# Shaping an antibody against an EthD domain protein

The starting design is an antibody Fv set against a largely helical patch of an EthD domain-containing protein from Actinomycetes.

Target: MSYKIVAFLAKREGLSMEDFVDYYENRHVPLVLGLPETPNSYVRNYIEPSGDDIEFDVISELRFDDEGAYKRWIAAMFAPNSGIPEDEDQFLDRRRTRSHVVRECPISSVQ

Starting design: VH: QVQLQESGPGLVKPSETLSLTCSISGVDITKYFWSWIRQSPGKGLEWIGYILSFIFTEYNPSLKSRLTISVDTSKNQFSLKITSVTAADTAVYYCASQGETEYQKIEYWGQGTPVTVSS VL: EIVLTQSPATLSVSPGGRASLSCRASQSSDVPVSWYQQKPGQAPRLVIYGDSNLATDISPRFSGSRSGTDFNLTISRMQSGDFAVYFCQQQTIESVTFGQGTKLEIK

Computed backbone of the complex, before any changes:
């Protein structure tokens, strides 16, 4: 099985949801995918409006071959001159960011 | 302008938990890798672990089973807990920060807080 | 696992002289070395990072270099404030390693 990360992200104060989605999809994702190490899968699940207050605006799922690949990706994200931390400041509220390694348990008829 | 200050008990009994807090001013805690490093009397520096906010944590393998590092963004603080301490945990404890975009250098250091493990 | 071995353990240098401190990594890599100065009763202070870059407010009398797995810190025209213990350091995303230190003494 792959190594899976789930990240809970909130938009920076003062951005509309439309501008947040546009930035994440059209500016940030291309920067991440231009790094020397990249996830095998990168899915952004934007949360639909519900009327309740919510702590975050998107749930992003990332997959890697193994923990080593994930750690190399983290190293690439924070390498000197990667540009990623600066780009995150344009659209994310990092104080409300949460990230977890998860164990995925799909519905299965095979054991 | 960036300041780090360790706080916590200077004396801890064997088998109990060592608990330290680092208070940070002058920077946003979410933008840096934050480290705990210790130095036994007359000895070198030993890395304990670091945390990047709520994203990534890594620990020294020799201590990992006894360690917790956590962040409180509302207080601009991060903390260290070491369980089941022994005399080998007696040291000066430093909190430290790494640069915003260069995690491979440790630019800001607290002044250090001595902790003695003794009956 | 990277091990950093510093030599010599103690180096005696006259004021105004030149000191050369060695740090050897147990494994070849592209990981840069940082150097820290520590005086008695004080926290370590960054002096060199990225093998050869001067840290903020550090005199250009300090220089660093790399050759393979060997790293050097050189201090020209030694001043009284340069006599201290020096540590080299490497860091990957998975670990932080310090050398055991070199004490730089007068004489």
């Amino acid at each position: 099985m792959s190594y899976k990360i789930v990240a809970f992200l909130a938009k920076r104060e003062g951005l509309s949801m439309e501008d947040f989605v546009d930035y994440y999809e059209n500016r940030h994702v291309p920067l991440v995918l231009g790094l020397p190490e990249t996830p095998n899968s990168y899915v952004r699940n934007y949360i639909e409006p519900s009327g309740d207050d919510i702590e975050f605006d998107v749930i992003s799922e990332l997959r890697f071959d193994d923990e080593g690949a994930y750690k190399r990706w983290i190293a690439a994200m924070f390498a000197p001159n990667s540009g990623i931390p600066e780009d995150e400041d344009q659209f994310l509220d990092r104080r409300r960011t949460r990230s977890h390694v998860v164990r995925e348990c799909p519905i299965s008829s095979v054991q | 302008q960036v300041q780090l200050q360790e706080s916590g008990p200077g004396l801890v009994k064997p088998s109990e938990t060592l608990s330290l807090t680092c208070s940070i001013s002058g920077v946003d805690i979410t933008k840096y890798f934050w480290s705990w490093i210790r130095q036994s009397p007359g000895k070198g520096l030993e890395w304990i672990g670091y945390i990047l906010s709520f994203i990534f944590t890594e620990y020294n393998p020799s201590l990992k089973s006894r360690l917790t590092i956590s962040v409180d963004t509302s207080k601009n603080q991060f903390s260290l807990k070491i369980t089941s301490v022994t005399a080998a945990d007696t040291a000066v404890y430093y909190c430290a920060s790494q640069g915003e975009t260069e995690y491979q250098k440790i630019e800001y250091w607290g002044q250090g807080t001595p902790v003695t493990v003794s009956s | 696992e990277i091990v950093l071995t510093q030599s010599p353990a103690t180096l005696s240098v006259s004021p105004g002289g030149r000191a050369s401190l060695s740090c050897r990594a147990s494994q070849s890599s592209d990981v840069p070395v940082s150097w820290y100065q520590q005086k008695p009763g004080q926290a370590p202070r960054l002096v060199i990072y990225g093998d050869s870059n001067l840290a903020t407010d550090i005199s250009p009398r300090f220089s660093g270099s790399r050759s393979g797995t060997d790293f050097n810190l050189t201090i020209s025209r030694m001043q009284s404030g340069d006599f201290a213990v020096y540590f080299c350091q490497q860091q990957t995303i998975e670990s932080v390693t310090f050398g055991q230190g070199t004490k730089l003494e007068i004489k």

Numbering runs sequentially along each chain, without an antibody numbering scheme. All structures and outcomes here come from computational predictions of the interface, not from measurements.

Heavy-chain Phe33, Leu52 and Tyr103 gather around target Phe78. In CDR-H2, Phe54 and Ile55 rest on target Arg98 and Thr97, and Phe56 covers Tyr70, Lys71 and Ile74. Heavy-chain Asp28, Lys31 and Glu58 form salt bridges with target Arg95, Asp89 and Lys71, respectively. Light-chain Ile93 and Glu94 also meet Lys71.

Each round alters the working design, the best so far, which is replaced only when a variant ranks higher.

## Round 1: F54L + F56Y

Does heavy-chain F54L + F56Y retain, exceed or fall short of the working design's predicted binding?

Result: It retains it. Leu54 leans on target Arg95 instead of Arg98, and Tyr56 keeps the phenylalanine's partners. Neighboring Ile55 picks up target Phe78 and Ser99, so the loop seems able to rearrange at little cost.

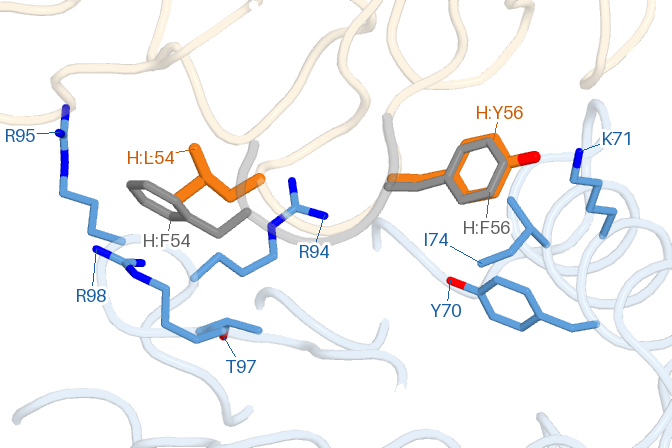
Heavy-chain F54L + F56Y near target Tyr70, Ile74, Arg95 and Arg98, with old side chains gray, new ones orange and target residues blue. In every panel, a dashed line is a polar contact in that particular model; the text counts only contacts that most of the models share.

## Round 2: E58M + Y103F

Is predicted binding lower or higher after heavy-chain E58M + Y103F?

Result: Lower. Met58 still touches target Lys71 but has no charge to pair with it, while Phe103 in CDR-H3 only grazes Phe78. Either loss could be responsible.

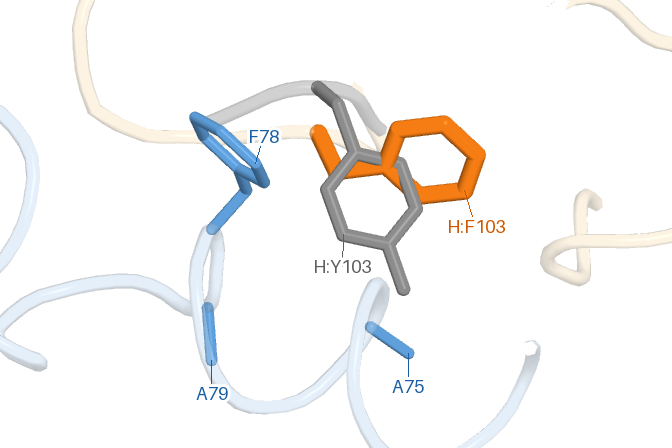
Heavy-chain Y103F beside target Ala75, Phe78 and Ala79.

## Round 3: D28K

Is the heavy-chain D28K variant predicted to be a poorer binder than the working design?

Result: Yes, a poorer binder. Asp28 in CDR-H1 pairs with target Arg95, whereas lysine puts a positive charge beside that arginine. Attraction probably gives way to repulsion.

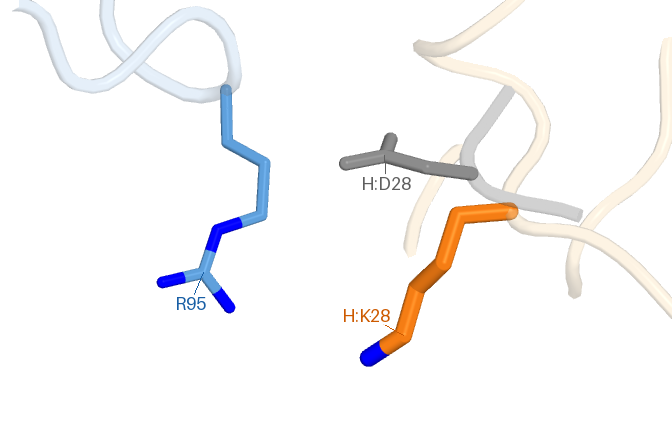
Heavy-chain D28K beside target Arg95.

## Round 4: T30S + K105Y

Does heavy-chain T30S + K105Y bring a predicted gain in affinity?

Result: No, it is essentially unchanged. Serine preserves Thr30's backbone hydrogen bond to target Arg94 and its packing against Arg94 and Arg95, so threonine's methyl group looks dispensable. Position 105 in CDR-H3 makes no lasting target contact with either side chain.

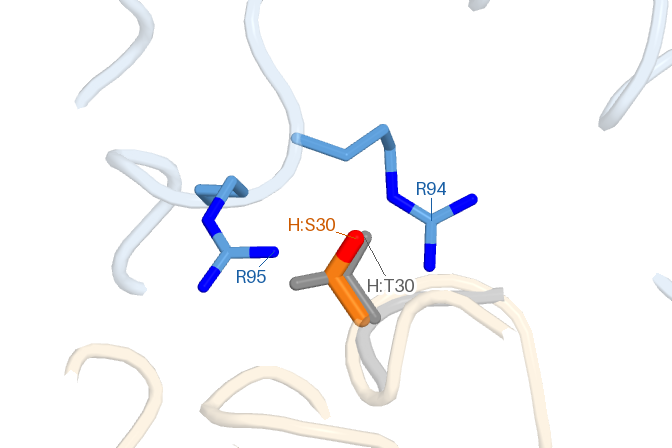
Heavy-chain T30S beside target Arg94 and Arg95.

## Round 5: F54I + Y103R

Does heavy-chain F54I + Y103R compromise predicted binding?

Result: No, it is intact. Ile54 trades target Arg98 for Arg95 and Thr97, and Arg103 merely brushes the region around Phe78. Heavy-chain Phe33 loses Phe78, but Ser53 and Ile55 reach it, and Ser53 hydrogen-bonds to Arg94. These gains may offset the losses.

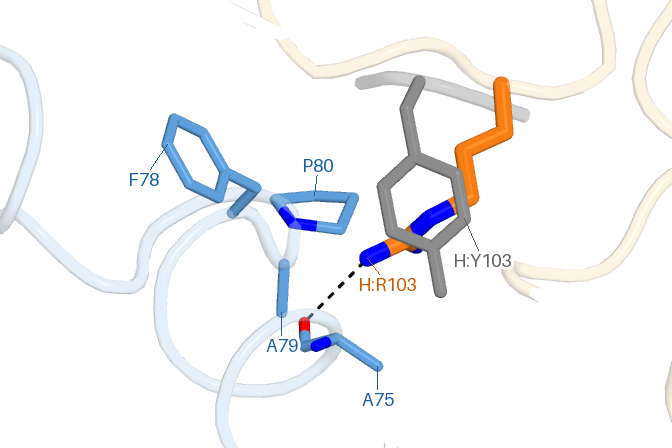
Heavy-chain Y103R near target Ala75, Phe78, Ala79 and Pro80.

## Round 6: F54N + G99R

What is the predicted binding outcome of heavy-chain F54N + G99R?

Result: An improvement, and this becomes the working design. Asn54 stays against target Arg98 and adds a backbone-to-backbone hydrogen bond with Ser99, in a target strand. Ile55 gains target Arg94, while light-chain Ile93 loses Lys71.

The new bond uses main-chain atoms, so asparagine may help by letting the loop settle differently. Position 99 in CDR-H3 has no steady target contact before or after, but arginine could act indirectly, and neither change can take sole credit.

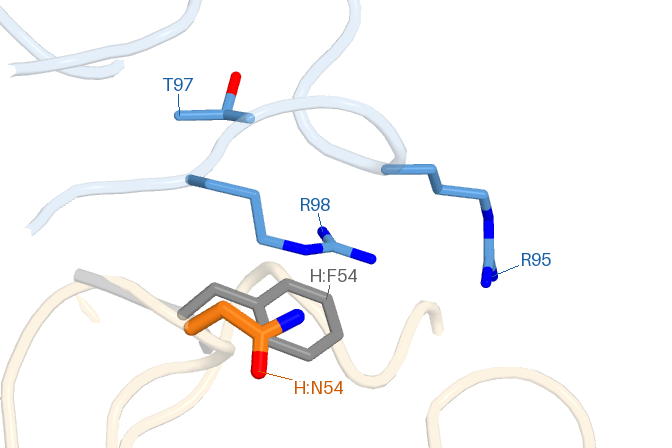
Heavy-chain F54N near target Arg95, Thr97 and Arg98.

## Round 7: F56Y

Does heavy-chain F56Y alone exceed, retain or fall short of the working design's predicted binding?

Result: It retains it, and Phe56 stays. Both rings lie against target Tyr70 and Ile74, and the added hydroxyl finds no new partner.

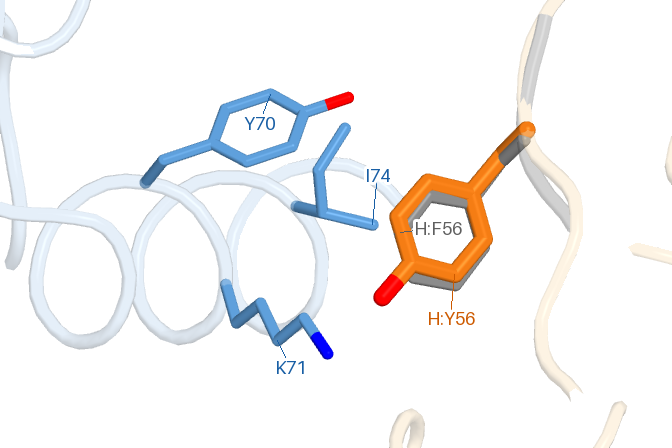
Heavy-chain F56Y beside target Tyr70, Lys71 and Ile74.

## Round 8: E58D + E100Y

Is predicted binding higher or lower after heavy-chain E58D + E100Y?

Result: Lower. The shorter Asp58 still pairs with target Lys71. In the working design, Glu100 in CDR-H3 lies against target Phe78 and Pro85 and forms a salt bridge with Arg94; tyrosine keeps the packing but loses the bridge. Heavy-chain Ile55 and Thr101 also lose Arg94 and Pro85, respectively. The missing charge is a plausible cause, though Asp58 may contribute.

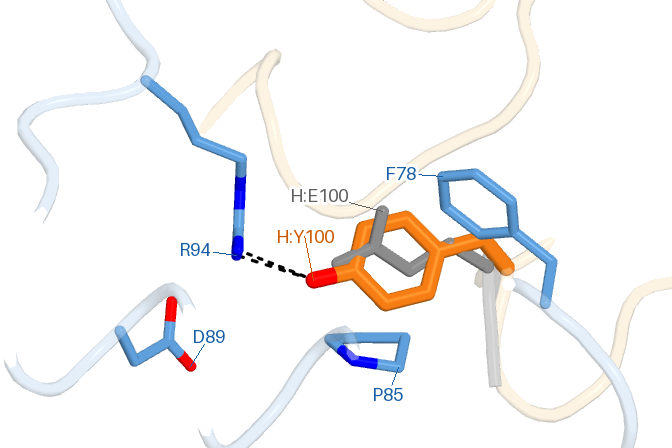
Heavy-chain E100Y among target Phe78, Pro85, Asp89 and Arg94.

## Round 9: E58Y

Does heavy-chain E58Y make a poorer binder in the predictions?

Result: Yes, a poorer one. Tyr58 gives up the salt bridge and only skims target Lys71 and Ile74, while neighboring Phe56 shifts from Tyr70 to Phe78. Light-chain Glu94 now pairs with Lys71, but apparently cannot make up the difference.

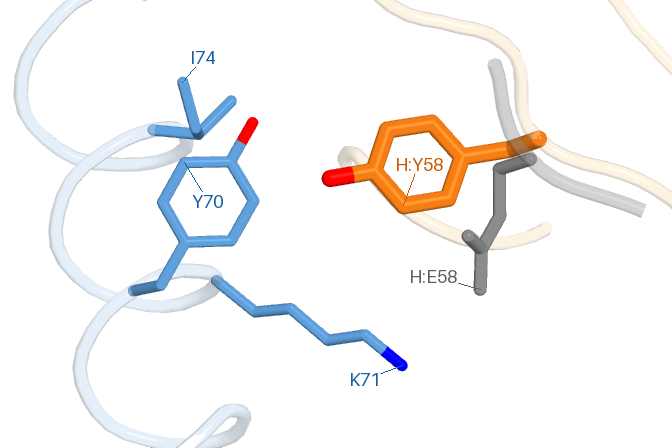
Heavy-chain E58Y near target Tyr70, Lys71 and Ile74.

## Round 10: T30S + F56S

Is heavy-chain T30S + F56S expected to raise affinity?

Result: No, predicted affinity falls sharply. Ser30 keeps threonine's contacts, but Ser56 leaves target Ile74 and hardly reaches Tyr70. Heavy-chain Ile55 also loses Arg94 and Thr97. Since T30S is tolerated in round 4, the likelier cause is removing the ring that covers this hydrophobic helix surface.

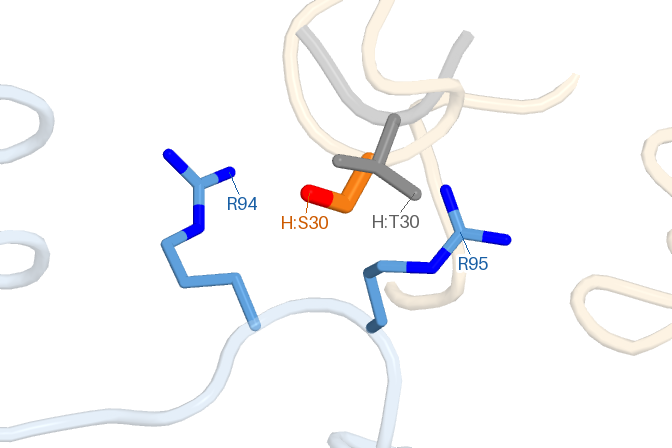
Heavy-chain T30S next to target Arg94 and Arg95.

## Round 11: F33V

Does heavy-chain F33V compromise modelled binding?

Result: It doesn't; it strengthens it, and Val33 is carried forward. The smaller CDR-H1 residue gives up target Phe78 and makes no steady target contact. Heavy-chain Ile55 moves from Arg94 onto Phe78, and Asn54 exchanges its Arg98 and Ser99 contacts for a hydrogen bond to the Thr97 backbone. Light-chain Ile93 regains Lys71.

Removing the ring may give CDR-H2 room to seat better. A residue can touch the target without being the best choice for its position.

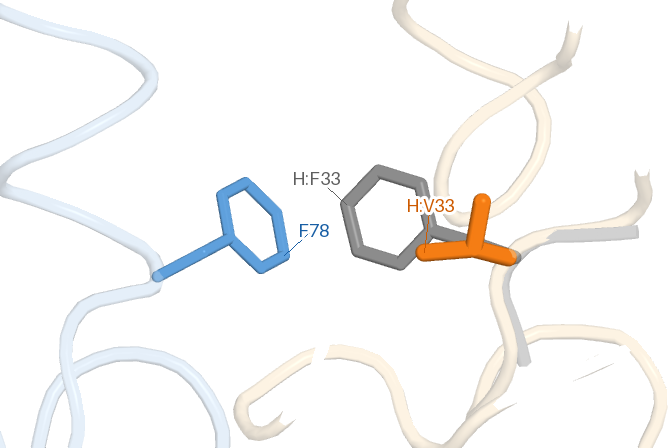
Heavy-chain F33V near target Phe78.

## Round 12: F56Y

With Val33 in place, what is the predicted outcome of heavy-chain F56Y?

Result: No meaningful shift. Either ring covers target Tyr70, Lys71 and Ile74, suggesting that the aromatic surface is what counts. Phe56 stays.

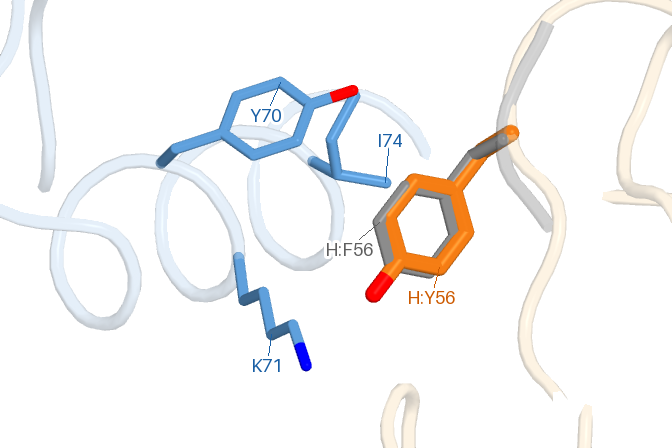
Heavy-chain F56Y against target Tyr70, Lys71 and Ile74.

## Round 13: T30S + I55W

Does heavy-chain T30S + I55W retain, exceed or fall short of the working design's predicted binding?

Result: It falls short. Ile55 nestles among target Phe78, Thr97 and Ser99, but tryptophan lies on Arg98 and His100 instead. Asn54 swaps its Thr97 bond for Ser99 bonds and touches Phe78, and Glu100 loses Pro85. Ser30 keeps its packing and adds a backbone bond to Arg94, so displacement at position 55 seems the likelier problem.

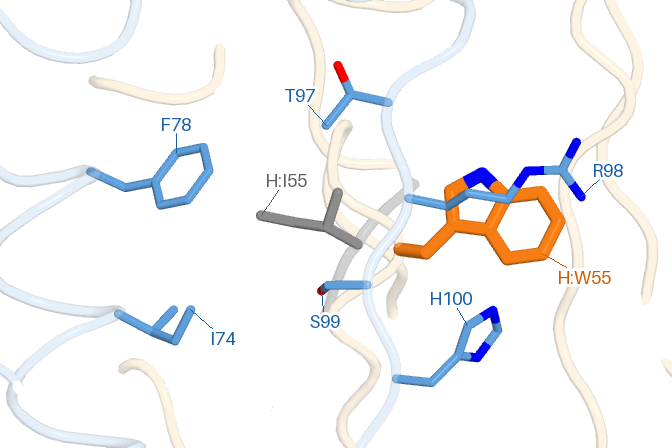
Heavy-chain I55W near target Phe78, Thr97, Arg98, Ser99 and His100.

## Round 14: T30S + I55G

Is predicted binding lower or higher after heavy-chain T30S + I55G?

Result: Much lower. Ser30 behaves as in the previous round, while Gly55 retains only a glancing contact with target Ser99. Asn54 loses its Thr97 bond, and light-chain Ile93 lets go of Lys71. Glycine probably leaves a hydrophobic space empty and may loosen the loop.

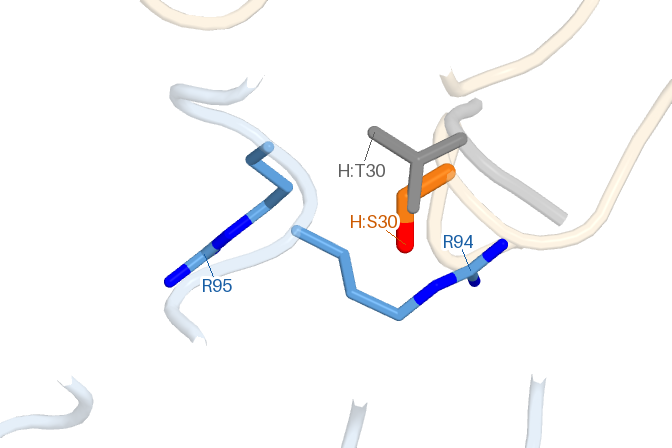
Heavy-chain T30S alongside target Arg94 and Arg95.

## Round 15: I55W

Is heavy-chain I55W alone predicted to give a poorer binder?

Result: Yes, a poorer binder, even without T30S. Tryptophan again lies on target Arg98 and His100, Asn54 loses its Thr97 bond, and Asp28 loses its salt bridge with Arg95. In this loop, the large ring seems unable to occupy isoleucine's place.

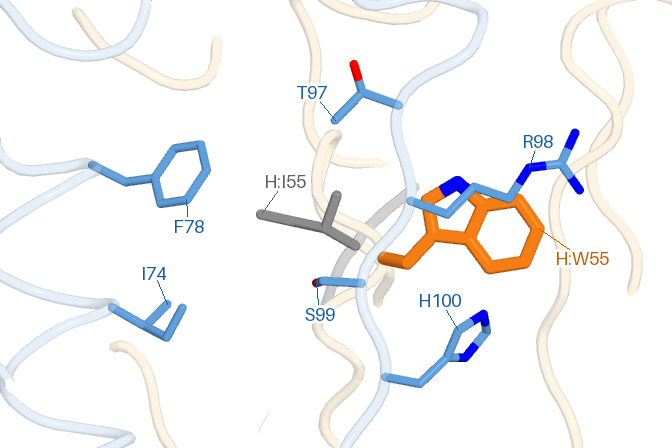
Heavy-chain I55W beside target Phe78, Thr97, Arg98 and His100.

## Round 16: S53G + I55W

Does heavy-chain S53G + I55W offer a predicted gain in affinity?

Result: No, it is about the same, and the working design stands. Gly53 gives up serine's contact with target Phe78, but Trp55 now reaches Phe78, Thr97 and Ser99, plus Ile74. Asn54 bonds to the Arg95 backbone, and Phe56 loses Lys71. Compared with round 15, glycine cancels tryptophan's penalty, perhaps by providing room or flexibility.

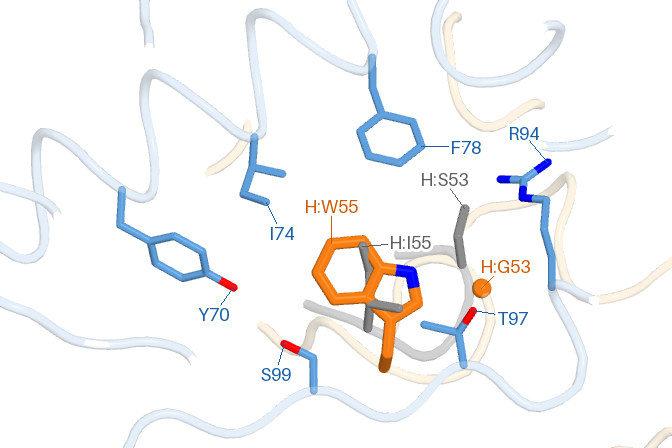
Heavy-chain S53G + I55W among target Ile74, Phe78, Thr97 and Ser99.

## The final design

The best design comes from round 11 and carries heavy-chain F33V + F54N + G99R. It is predicted to bind far better than the start, with a confidently modelled interface.

Final design: VH: QVQLQESGPGLVKPSETLSLTCSISGVDITKYVWSWIRQSPGKGLEWIGYILSNIFTEYNPSLKSRLTISVDTSKNQFSLKITSVTAADTAVYYCASQRETEYQKIEYWGQGTPVTVSS VL: EIVLTQSPATLSVSPGGRASLSCRASQSSDVPVSWYQQKPGQAPRLVIYGDSNLATDISPRFSGSRSGTDFNLTISRMQSGDFAVYFCQQQTIESVTFGQGTKLEIK

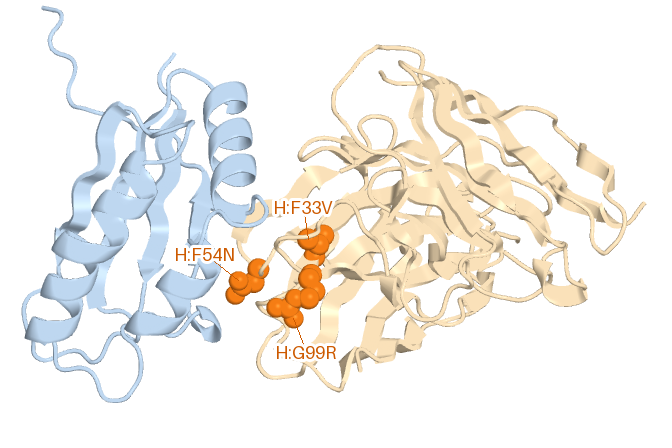
The whole final complex, with the target pale blue, the binder pale orange and side chains that differ from the start as orange spheres.

## What this target wants

The predictions favor a hydrophobic center supplied by heavy-chain CDR-H2. Position 56 suits phenylalanine or tyrosine over target Tyr70 and Ile74. Position 55 suits isoleucine against Phe78, Thr97 and Ser99; tryptophan matches it only alongside Gly53. Heavy-chain Leu52, Ser53, Glu100 and Thr101 also line Phe78, and light-chain Ile93 covers Ile74 and Ala75.

Around that center, the models favor complementary charge: heavy-chain Asp28 for target Arg95, Glu58 for Lys71 and probably Glu100 for Arg94. Lys31 pairs with Asp89, though it is never varied. Valine is preferred to phenylalanine at heavy-chain position 33, and Asn54 and Arg99 are favored as a pair.

The changes the predictions discourage are a positive charge facing Arg95, an uncharged residue at heavy-chain position 58, and above all very small residues at 55 or 56, which accompany the largest predicted losses.